The target was a helix-turn-helix transcriptional regulator from Klebsiella; the sequence shown may be a single domain of it.

Target sequence: MNIKPSGELGKKLKSIRVSEGISQSVLSDLTGISISTIKKYESGIIEPGGVTLRRFTTHQSFKKYTLWLMSDETSEAAGQVAPRLNFDEGDTNEH

Starting binder, a nanobody (VHH) numbered sequentially along the chain shown: DVQLVESGGGLVQPGGSLRLSCAASESISSDSSRAWYRQGPGEQRELVAVILRSDNLHYADSVKGRFTISRDNAKNMVYLLMSNLRPEDTAVYYCNRDDKGPWGQGTQVTVSS

Here is the predicted structure of the unmutated complex.
């Protein structure tokens, strides 16, 4: 069993943030987590603890990701989704 | 360098309504959130409302139920519909889409009888 908890939850939190199109500063405003701490989570320097995870799993904007964040599962019937990271944005050069 | 220009402010009586607009100088994909902030006299700038890429909305407690943020991606516009305005809503209102400046000039909202 490979027990290397470096960065997996931080990458998931980053995926949630990026999928919603918000900066680390806006995420800090929404969650009350300092920008410095968010940067450390997303880079894998520290692992998010239970208090941080509760801020996301109880937040009105992010609680829809709870099942995915904690277990890699989704449930459309329960309104539980994974972050959408493959947007059709059209921000590539089209001209 | 995208410039954001706020408009739609003015003088309004308590209980009145205003719609603020935020125009972008260039076409912007919908890949970022859009937000409204405000700064009252002698106060720090505070987040008022944000619309996330998923169209999830967040509002400061002081404006919940009275303000509505929306966007029109075809026009590169973000709006803040303010209803049932109160004197404490008096502030300069700013829009922004990232954690970096520069901030625009803002649009003044004054709620006074």
């Amino acid at each position: 069993m490979n027990i290397k908890p470096s960065g997996e939850l931080g990458k998931k939190l980053k995926s949630i943030r990026v999928s919603e199109g918000i900066s680390q500063s806006v995420l800090s405003d929404l969650t009350g987590i300092s920008i410095s701490t968010i940067k450390k989570y997303e880079s894998g320097i520290i692992e998010p603890g239970g208090v941080t995870l509760r801020r996301f799993t109880t937040h009105q904007s992010f609680k829809k990701y709870t099942l995915w964040l904690m277990s890699d599962e989704t449930s459309e019937a329960a309104g539980q989704v994974a972050p959408r990271l493959n947007f059709d944005e059209g921000d590539t050069n089209e001209h | 360098d995208v410039q954001l220009v706020e408009s739609g402010g003015g003088l309004v009586q308590p209980g009145g309504s205003l719609r603020l607009s935020c125009a972008a100088s260039e076409s912007i994909s919908s890949d970022s959130s859009r937000a409204w902030y405000r700064q009252g006299p002698g106060e720090q700038r505070e987040l008022v409302a944000v619309i996330l890429r998923s169209d999830n909305l967040h509002y400061a407690d002081s404006v919940k139920g009275r303000f509505t943020i929306s966007r029109d991606n075809a026009k590169n516009m973000v709006y803040l519909l303010m209803s049932n305005l109160r004197p404490e809503d008096t502030a300069v209102y700013y829009c922004n889409r990232d954690d970096k400046g520069p901030w625009g000039q803002g649009t003044q909202v004054t709620v006074s009888s």

Both the structures and the binding effects described here were computed; none was measured in an experiment.

The first variant carried N56L, a substitution in CDR2 of the starting design, which served as the first template. It was predicted to weaken binding. In the template, the side chain of the binder's Asn56 hydrogen-bonded to the backbone of the target's Ser61. With Leu56 the model settled on no reliable placement, so the new contacts are unknown. Leucine's side chain cannot form hydrogen bonds, which may explain the loss. The template was kept.

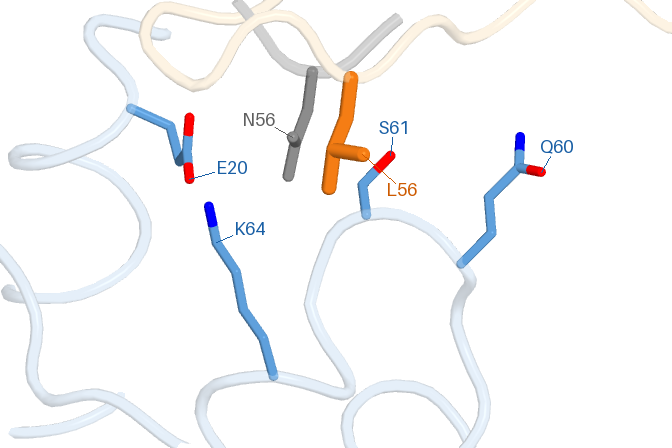
Close-up of N56L, with the old side chain in gray, the new one in orange and the target's Glu20, Gln60, Ser61 and Lys64 in blue. Dashes in these pictures mark polar contacts in a single prediction; the text goes by what most predictions agree on, which may be fewer bonds.

S33L/D98W changed CDR1 and CDR3 together, and predicted affinity decreased. Ser33 of the template had paired with the target's Gly21 backbone to backbone and also hydrogen-bonded to that backbone through its side chain, whereas Asp98 made only marginal contact with the target's Ser23. Neither new residue was placed with confidence. Leucine cannot replace the serine side chain's hydrogen bond, a possible contribution, but the pair was never separated and the blame cannot be assigned. The template stayed unchanged.

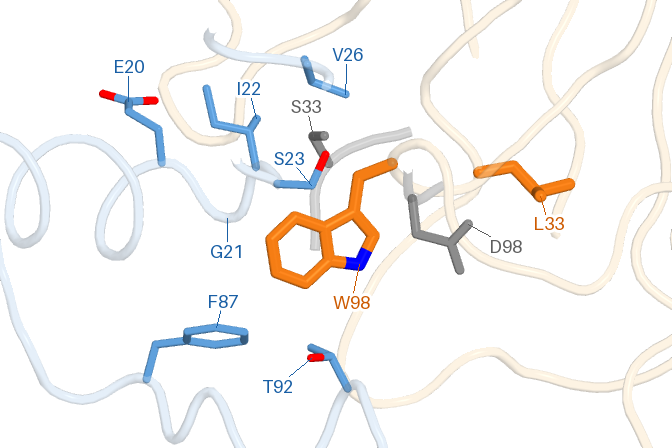
Close-up of S33L/D98W with the target's Glu20, Gly21, Ile22, Ser23, Val26, Phe87 and Thr92.

In the next variant, D98N acted alone in CDR3 and was predicted to be harmless, with no clear change in binding. Asp98 had only grazed Ser23 of the target. Asn98 packed against the target's Ile22 and hydrogen-bonded to Ser23 through its own backbone, while its side chain bonded to the backbone of Ser23. Elsewhere, the binder's Asn56 lost its hydrogen bond to the backbone of Ser61. That loss may have offset the new contacts. The substitution was not carried forward.

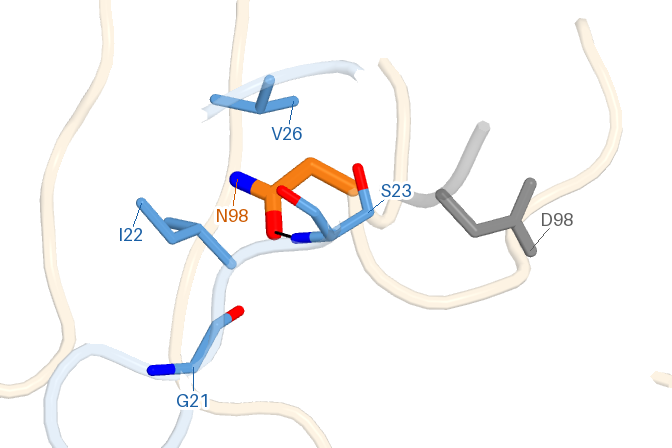
Close-up of D98N with the target's Gly21, Ile22, Ser23 and Val26.

S54H, in CDR2, was predicted to be harmful. The template's Ser54 was well engaged: its backbone hydrogen-bonded to the target's Glu20, and its side chain to both Glu20 and Lys64. No dependable position emerged for His54, so the fate of those bonds is uncertain. Histidine is much larger than serine, and the site may have lacked room for it. The template again remained in place.

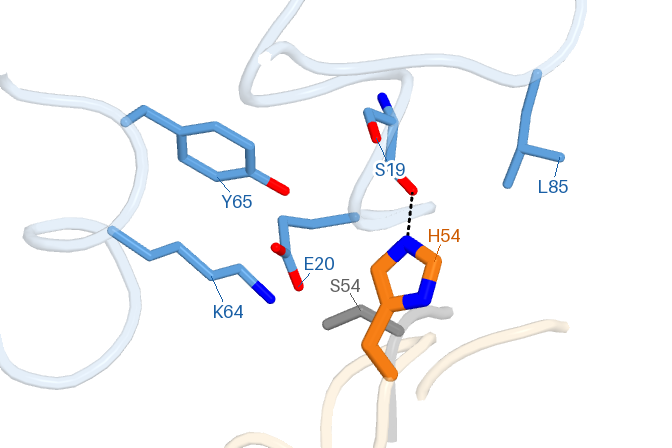
Close-up of S54H with the target's Ser19, Glu20, Lys64, Tyr65 and Leu85.

S33A/R53L paired a CDR1 substitution with one in CDR2, and the modelled interface improved. Ala33 kept the backbone pairing with the target's Gly21 but gave up the serine side chain's hydrogen bond. At position 53, arginine had packed against the target's Ser19, Glu20 and Phe87; Leu53 packed against Glu20 and Gly21 instead, and the backbone pairing with Glu20 survived. The binder's Asn56 lost its hydrogen bond to the backbone of Ser61. An apolar, uncharged side chain may suit position 53 better, but the two substitutions were tested only together, so neither can claim the gain. Both were carried into the new template.

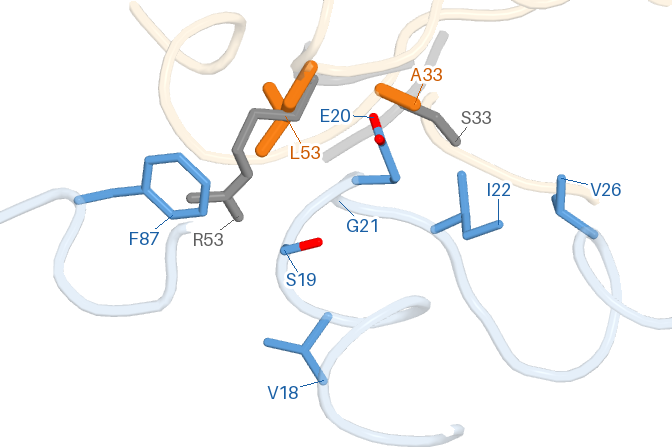
Close-up of S33A/R53L with the target's Val18, Ser19, Glu20, Gly21, Ile22, Val26 and Phe87.

L52K/L53K replaced neighboring CDR2 leucines with lysines, and was predicted to weaken binding severely. Leu52 had packed against the target's Glu20 and Ile22, and Leu53 against Glu20 and Gly21, with a backbone pairing to Glu20 as well. The model gave no trustworthy pose for either lysine. Although Glu20 carries the opposite charge, any attraction evidently did not compensate; the loss of apolar side chains is a likely cause, shared in unknown proportion between the two positions. The template was retained.

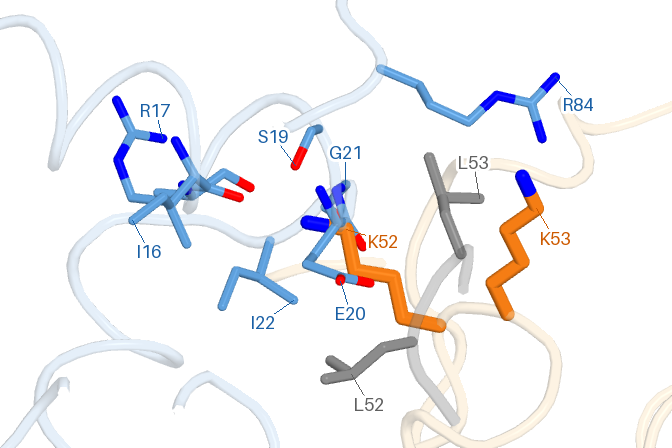
Close-up of L52K/L53K, the variant laid onto the earlier design's pose, with the target's Ile16, Arg17, Ser19, Glu20, Gly21, Ile22 and Arg84.

The N56F variant returned to CDR2, and its predicted affinity was lower than the template's. Asn56 now packed against the target's Ser61. Phe56 preserved that contact and added packing against Gln60, yet the binder's Leu52 lost its contact with Ile22. A large aromatic ring placed beside the polar Gln60 and Ser61 may be a poor exchange for asparagine, even with more surface touched. Asn56 was kept.

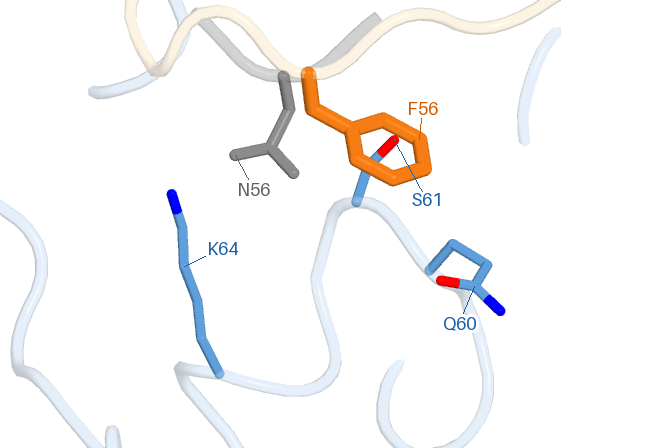
Close-up of N56F with the target's Gln60, Ser61 and Lys64.

D31N/S54K altered CDR1 and CDR2, and the computed result was a marked loss of binding. Asp31 had made only slight contact with the target's Gly21. Ser54 still held Glu20 through its backbone and both Glu20 and Lys64 through its side chain. Neither replacement had a confident position. A lysine at 54 would bring positive charge near the target's Lys64, a plausible source of repulsion, but the contribution of D31N was not isolated. Neither substitution entered the template.

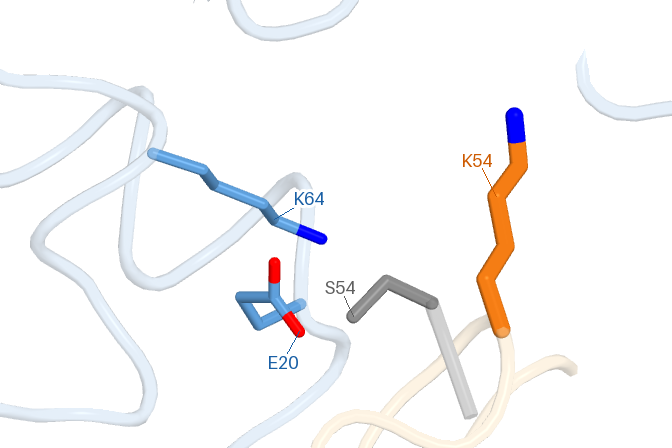
Close-up of S54K, from the D31N/S54K variant, with the target's Glu20 and Lys64.

K100R, a conservative substitution in CDR3, left predicted affinity essentially unchanged. Neither Lys100 nor Arg100 held a lasting contact with the target, and both side chains are positively charged, so a neutral result is unsurprising. The one recorded difference lay elsewhere: the binder's Asp98 no longer packed against Ser23. The template kept Lys100.

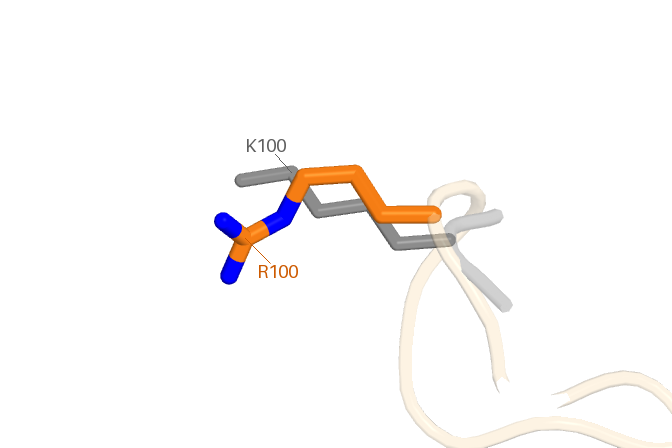
Close-up of K100R, where no target residue was close enough to be drawn.

With A33F, in CDR1, the modelled interface deteriorated sharply. Ala33 had paired with the target's Gly21 backbone to backbone. Phe33 could not be placed reliably, leaving the state of that pairing unresolved. Phenylalanine is far bulkier than alanine, and crowding beside Gly21 is a reasonable inference. The template retained Ala33.

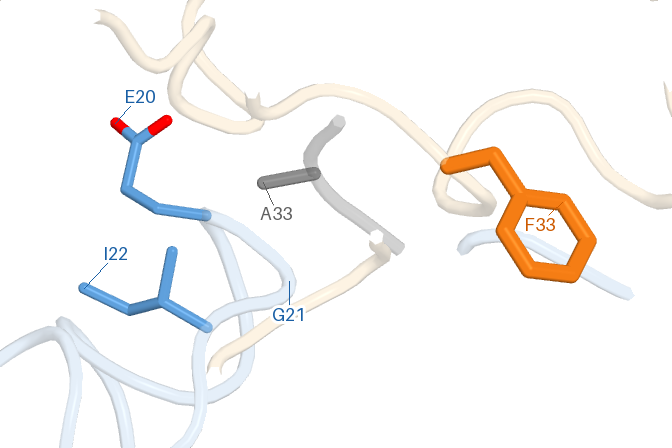
Close-up of A33F, the variant laid onto the earlier design's pose, with the target's Glu20, Gly21 and Ile22.

S54H was then tested on the updated template, where it was predicted to be strongly harmful. Ser54 made the same hydrogen bonds as before, to Glu20 through its backbone and to Glu20 and Lys64 through its side chain. Once more, histidine yielded no clear pose. Its greater size remains a possible explanation, now against a template with Ala33 and Leu53. Ser54 stayed.

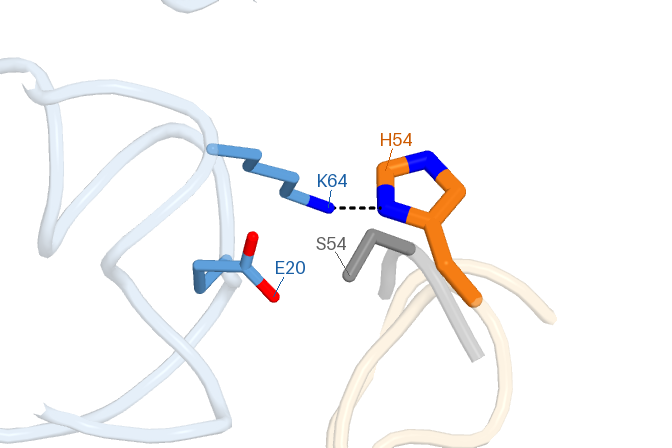
Close-up of S54H with the target's Glu20 and Lys64.

S32P/N56K joined a CDR1 substitution to one in CDR2, and predicted affinity decreased greatly. Ser32 had touched the target's Gly21 only lightly, while Asn56 packed against Ser61. The model resolved neither Pro32 nor Lys56 at the interface. Lysine at 56 may have been repelled by the target's nearby Lys64, but proline can also disturb a loop, and the data do not distinguish these effects. The template was left as it was.

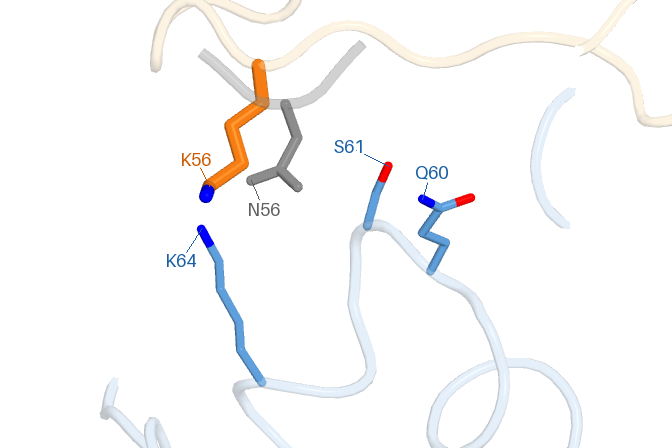
Close-up of N56K, from the S32P/N56K variant, with the target's Gln60, Ser61 and Lys64.

D98N was also tried on the template carrying Ala33 and Leu53, and there it was predicted to strengthen binding. Asp98 had packed against the target's Ser23. Asn98 kept that packing and added Ile22; its side chain hydrogen-bonded to the backbones of Gly21 and Ser23, and its own backbone bonded to Ser23. Exchanging a negative charge for a neutral amide may suit this polar stretch. The same substitution had been neutral on the starting design, so its benefit appears to depend on context. Asn98 joined the template.

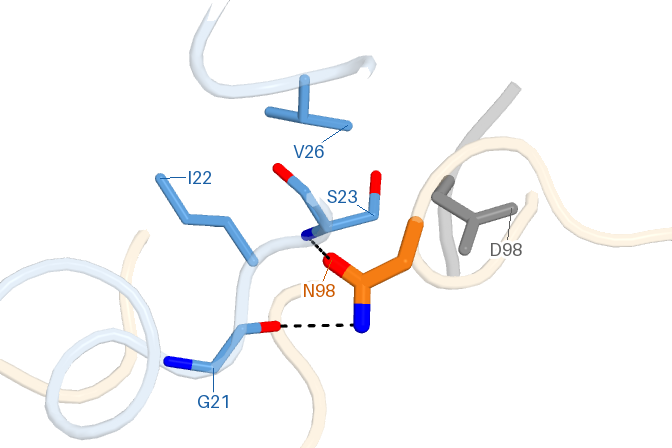
Close-up of D98N with the target's Gly21, Ile22, Ser23 and Val26.

S30A/N56P combined substitutions in CDR1 and CDR2 and was predicted to be severely harmful. Ser30 had no steady contact with the target. Asn56 packed against Ser61 and, in this template, its side chain hydrogen-bonded to the target's Lys64. No confident placement was obtained for either new residue. Proline's side chain cannot form such a bond, which may account for part of the loss, although S30A was not tested separately. The template did not change.

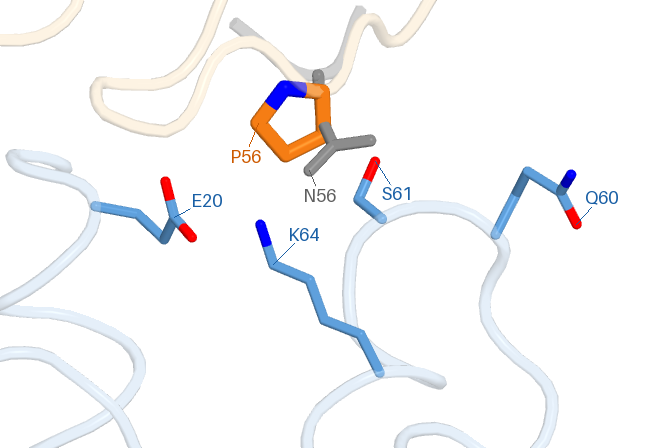
Close-up of N56P, from the S30A/N56P variant, with the target's Glu20, Gln60, Ser61 and Lys64.

L53N, in CDR2, was predicted to weaken binding. Leu53 had packed against the target's Glu20 and Gly21, with its backbone hydrogen-bonded to Glu20. Asn53 retained the backbone pairing and the packing on Glu20, and its side chain gained a hydrogen bond to the backbone of Ser19, but it no longer packed on Gly21. The binder's Ala33 newly did so. The polar side chain's added bond apparently did not repay the loss of leucine's apolar surface. Leu53 was retained.

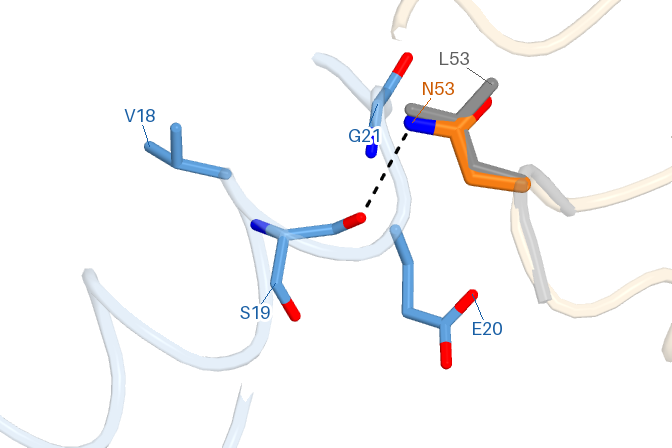
Close-up of L53N with the target's Val18, Ser19, Glu20 and Gly21.

L52I, a small change in CDR2, caused a large predicted loss of affinity. Leu52 had packed against the target's Glu20; the contacts of Ile52 could not be determined with confidence. Both side chains are apolar and similar in size, but isoleucine branches closer to the backbone. Shape, rather than polarity, may therefore be what matters here. The template kept Leu52.

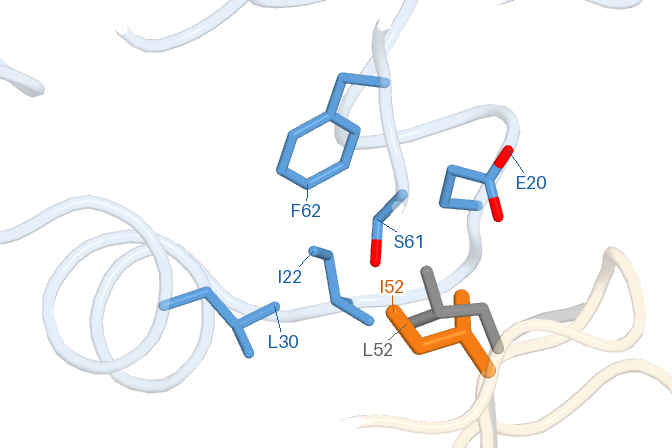
Close-up of L52I with the target's Glu20, Ile22, Leu30, Ser61 and Phe62.

H58N, near the end of CDR2, was predicted to be helpful. His58 had packed against the target's Leu30. Asn58 maintained that contact, and its side chain added a hydrogen bond to Ser61. In CDR3, the binder's Asn98 gained packing on Val26 but lost a side-chain hydrogen bond to the backbone of Ser23. The smaller, polar asparagine may fit better between an apolar leucine and a polar serine. This substitution was carried forward.

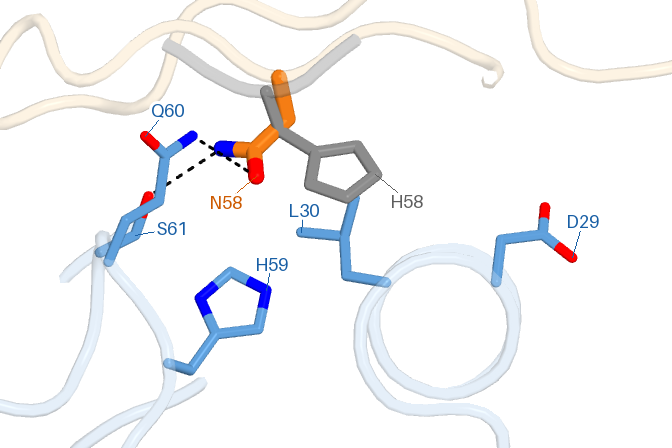
Close-up of H58N with the target's Asp29, Leu30, His59, Gln60 and Ser61.

The L57F variant, also in CDR2, had lower predicted affinity than the template. Leu57 had hydrogen-bonded to the target's Gln60 through its backbone, and Phe57 made no lasting contact. Other changes were mixed: Leu53 gained a backbone bond to Glu20 and Asn98 gained side-chain bonds to Ser23, while Asn56 lost its bond to Lys64 and Asn98 its packing on Val26. The bulkier aromatic side chain may have disturbed the local fit. Leu57 remained in the template.

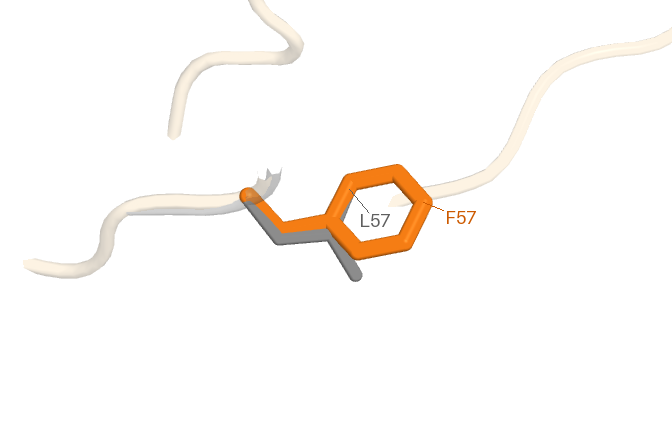
Close-up of L57F, the old binder laid onto the new pose, with no target residue close enough to be drawn.

S32N, in CDR1, was predicted to be neutral. Serine and asparagine alike made only fleeting contact with the target's Gly21. Elsewhere, the binder's Asn98 gained a side-chain hydrogen bond to the backbone of Ser23, without a discernible benefit. Both residues at 32 are polar and uncharged, consistent with the small effect. The template kept Ser32.

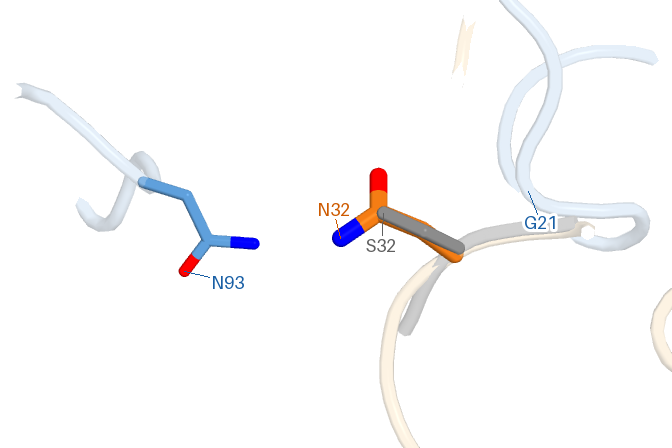
Close-up of S32N with the target's Gly21 and Asn93.

The best design overall was therefore the template carrying S33A, R53L, D98N and H58N. Its predicted affinity was far higher than that of the starting design, and its interface was modelled with confidence, though whether it truly binds is unknown.

Final binder sequence: DVQLVESGGGLVQPGGSLRLSCAASESISSDSARAWYRQGPGEQRELVAVILLSDNLNYADSVKGRFTISRDNAKNMVYLLMSNLRPEDTAVYYCNRNDKGPWGQGTQVTVSS

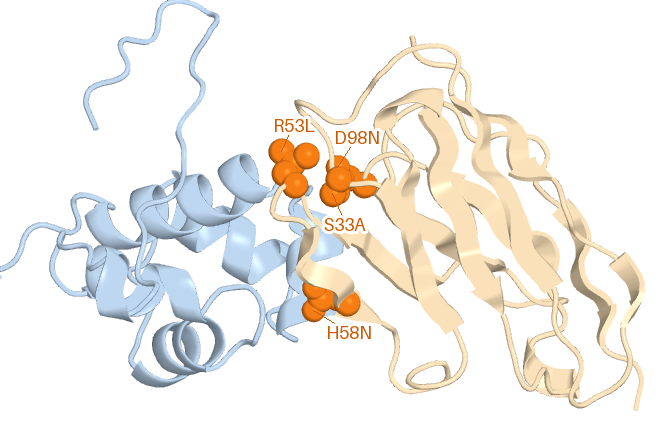
The whole final complex, with the target in pale blue, the binder in pale orange and the side chains that differ from the start as orange spheres.

For this target, the predictions favored a binder whose CDR2 carries most of the interface, supported by CDR1 and CDR3. Positions 52 and 53 favored leucine against the region around Glu20 and Gly21. Isoleucine at 52 and asparagine at 53 were each unfavorable alone; the lysines were tested only as a pair. Position 54 favored a small serine able to engage Glu20 and Lys64, and histidine was unfavorable on both templates.

Position 56 favored asparagine beside Ser61 and Lys64. Leucine and phenylalanine each weakened predicted binding, while the evidence against lysine and proline came from combined substitutions. Leucine was preferred to phenylalanine at 57, and asparagine to histidine at 58, where it met both Leu30 and Ser61.

In CDR1, position 33 appeared to need a small side chain beside Gly21: alanine was accepted together with R53L, and phenylalanine was strongly unfavorable. In CDR3, asparagine at 98 suited the stretch from Gly21 to Val26, but its advantage appeared only after positions 33 and 53 had changed. Conservative substitutions at 32 and 100 mattered little. The predictions thus advise against bulk at 33 and 54, and against giving up leucine at 52 or 53; added contacts alone did not guarantee a better predicted interface.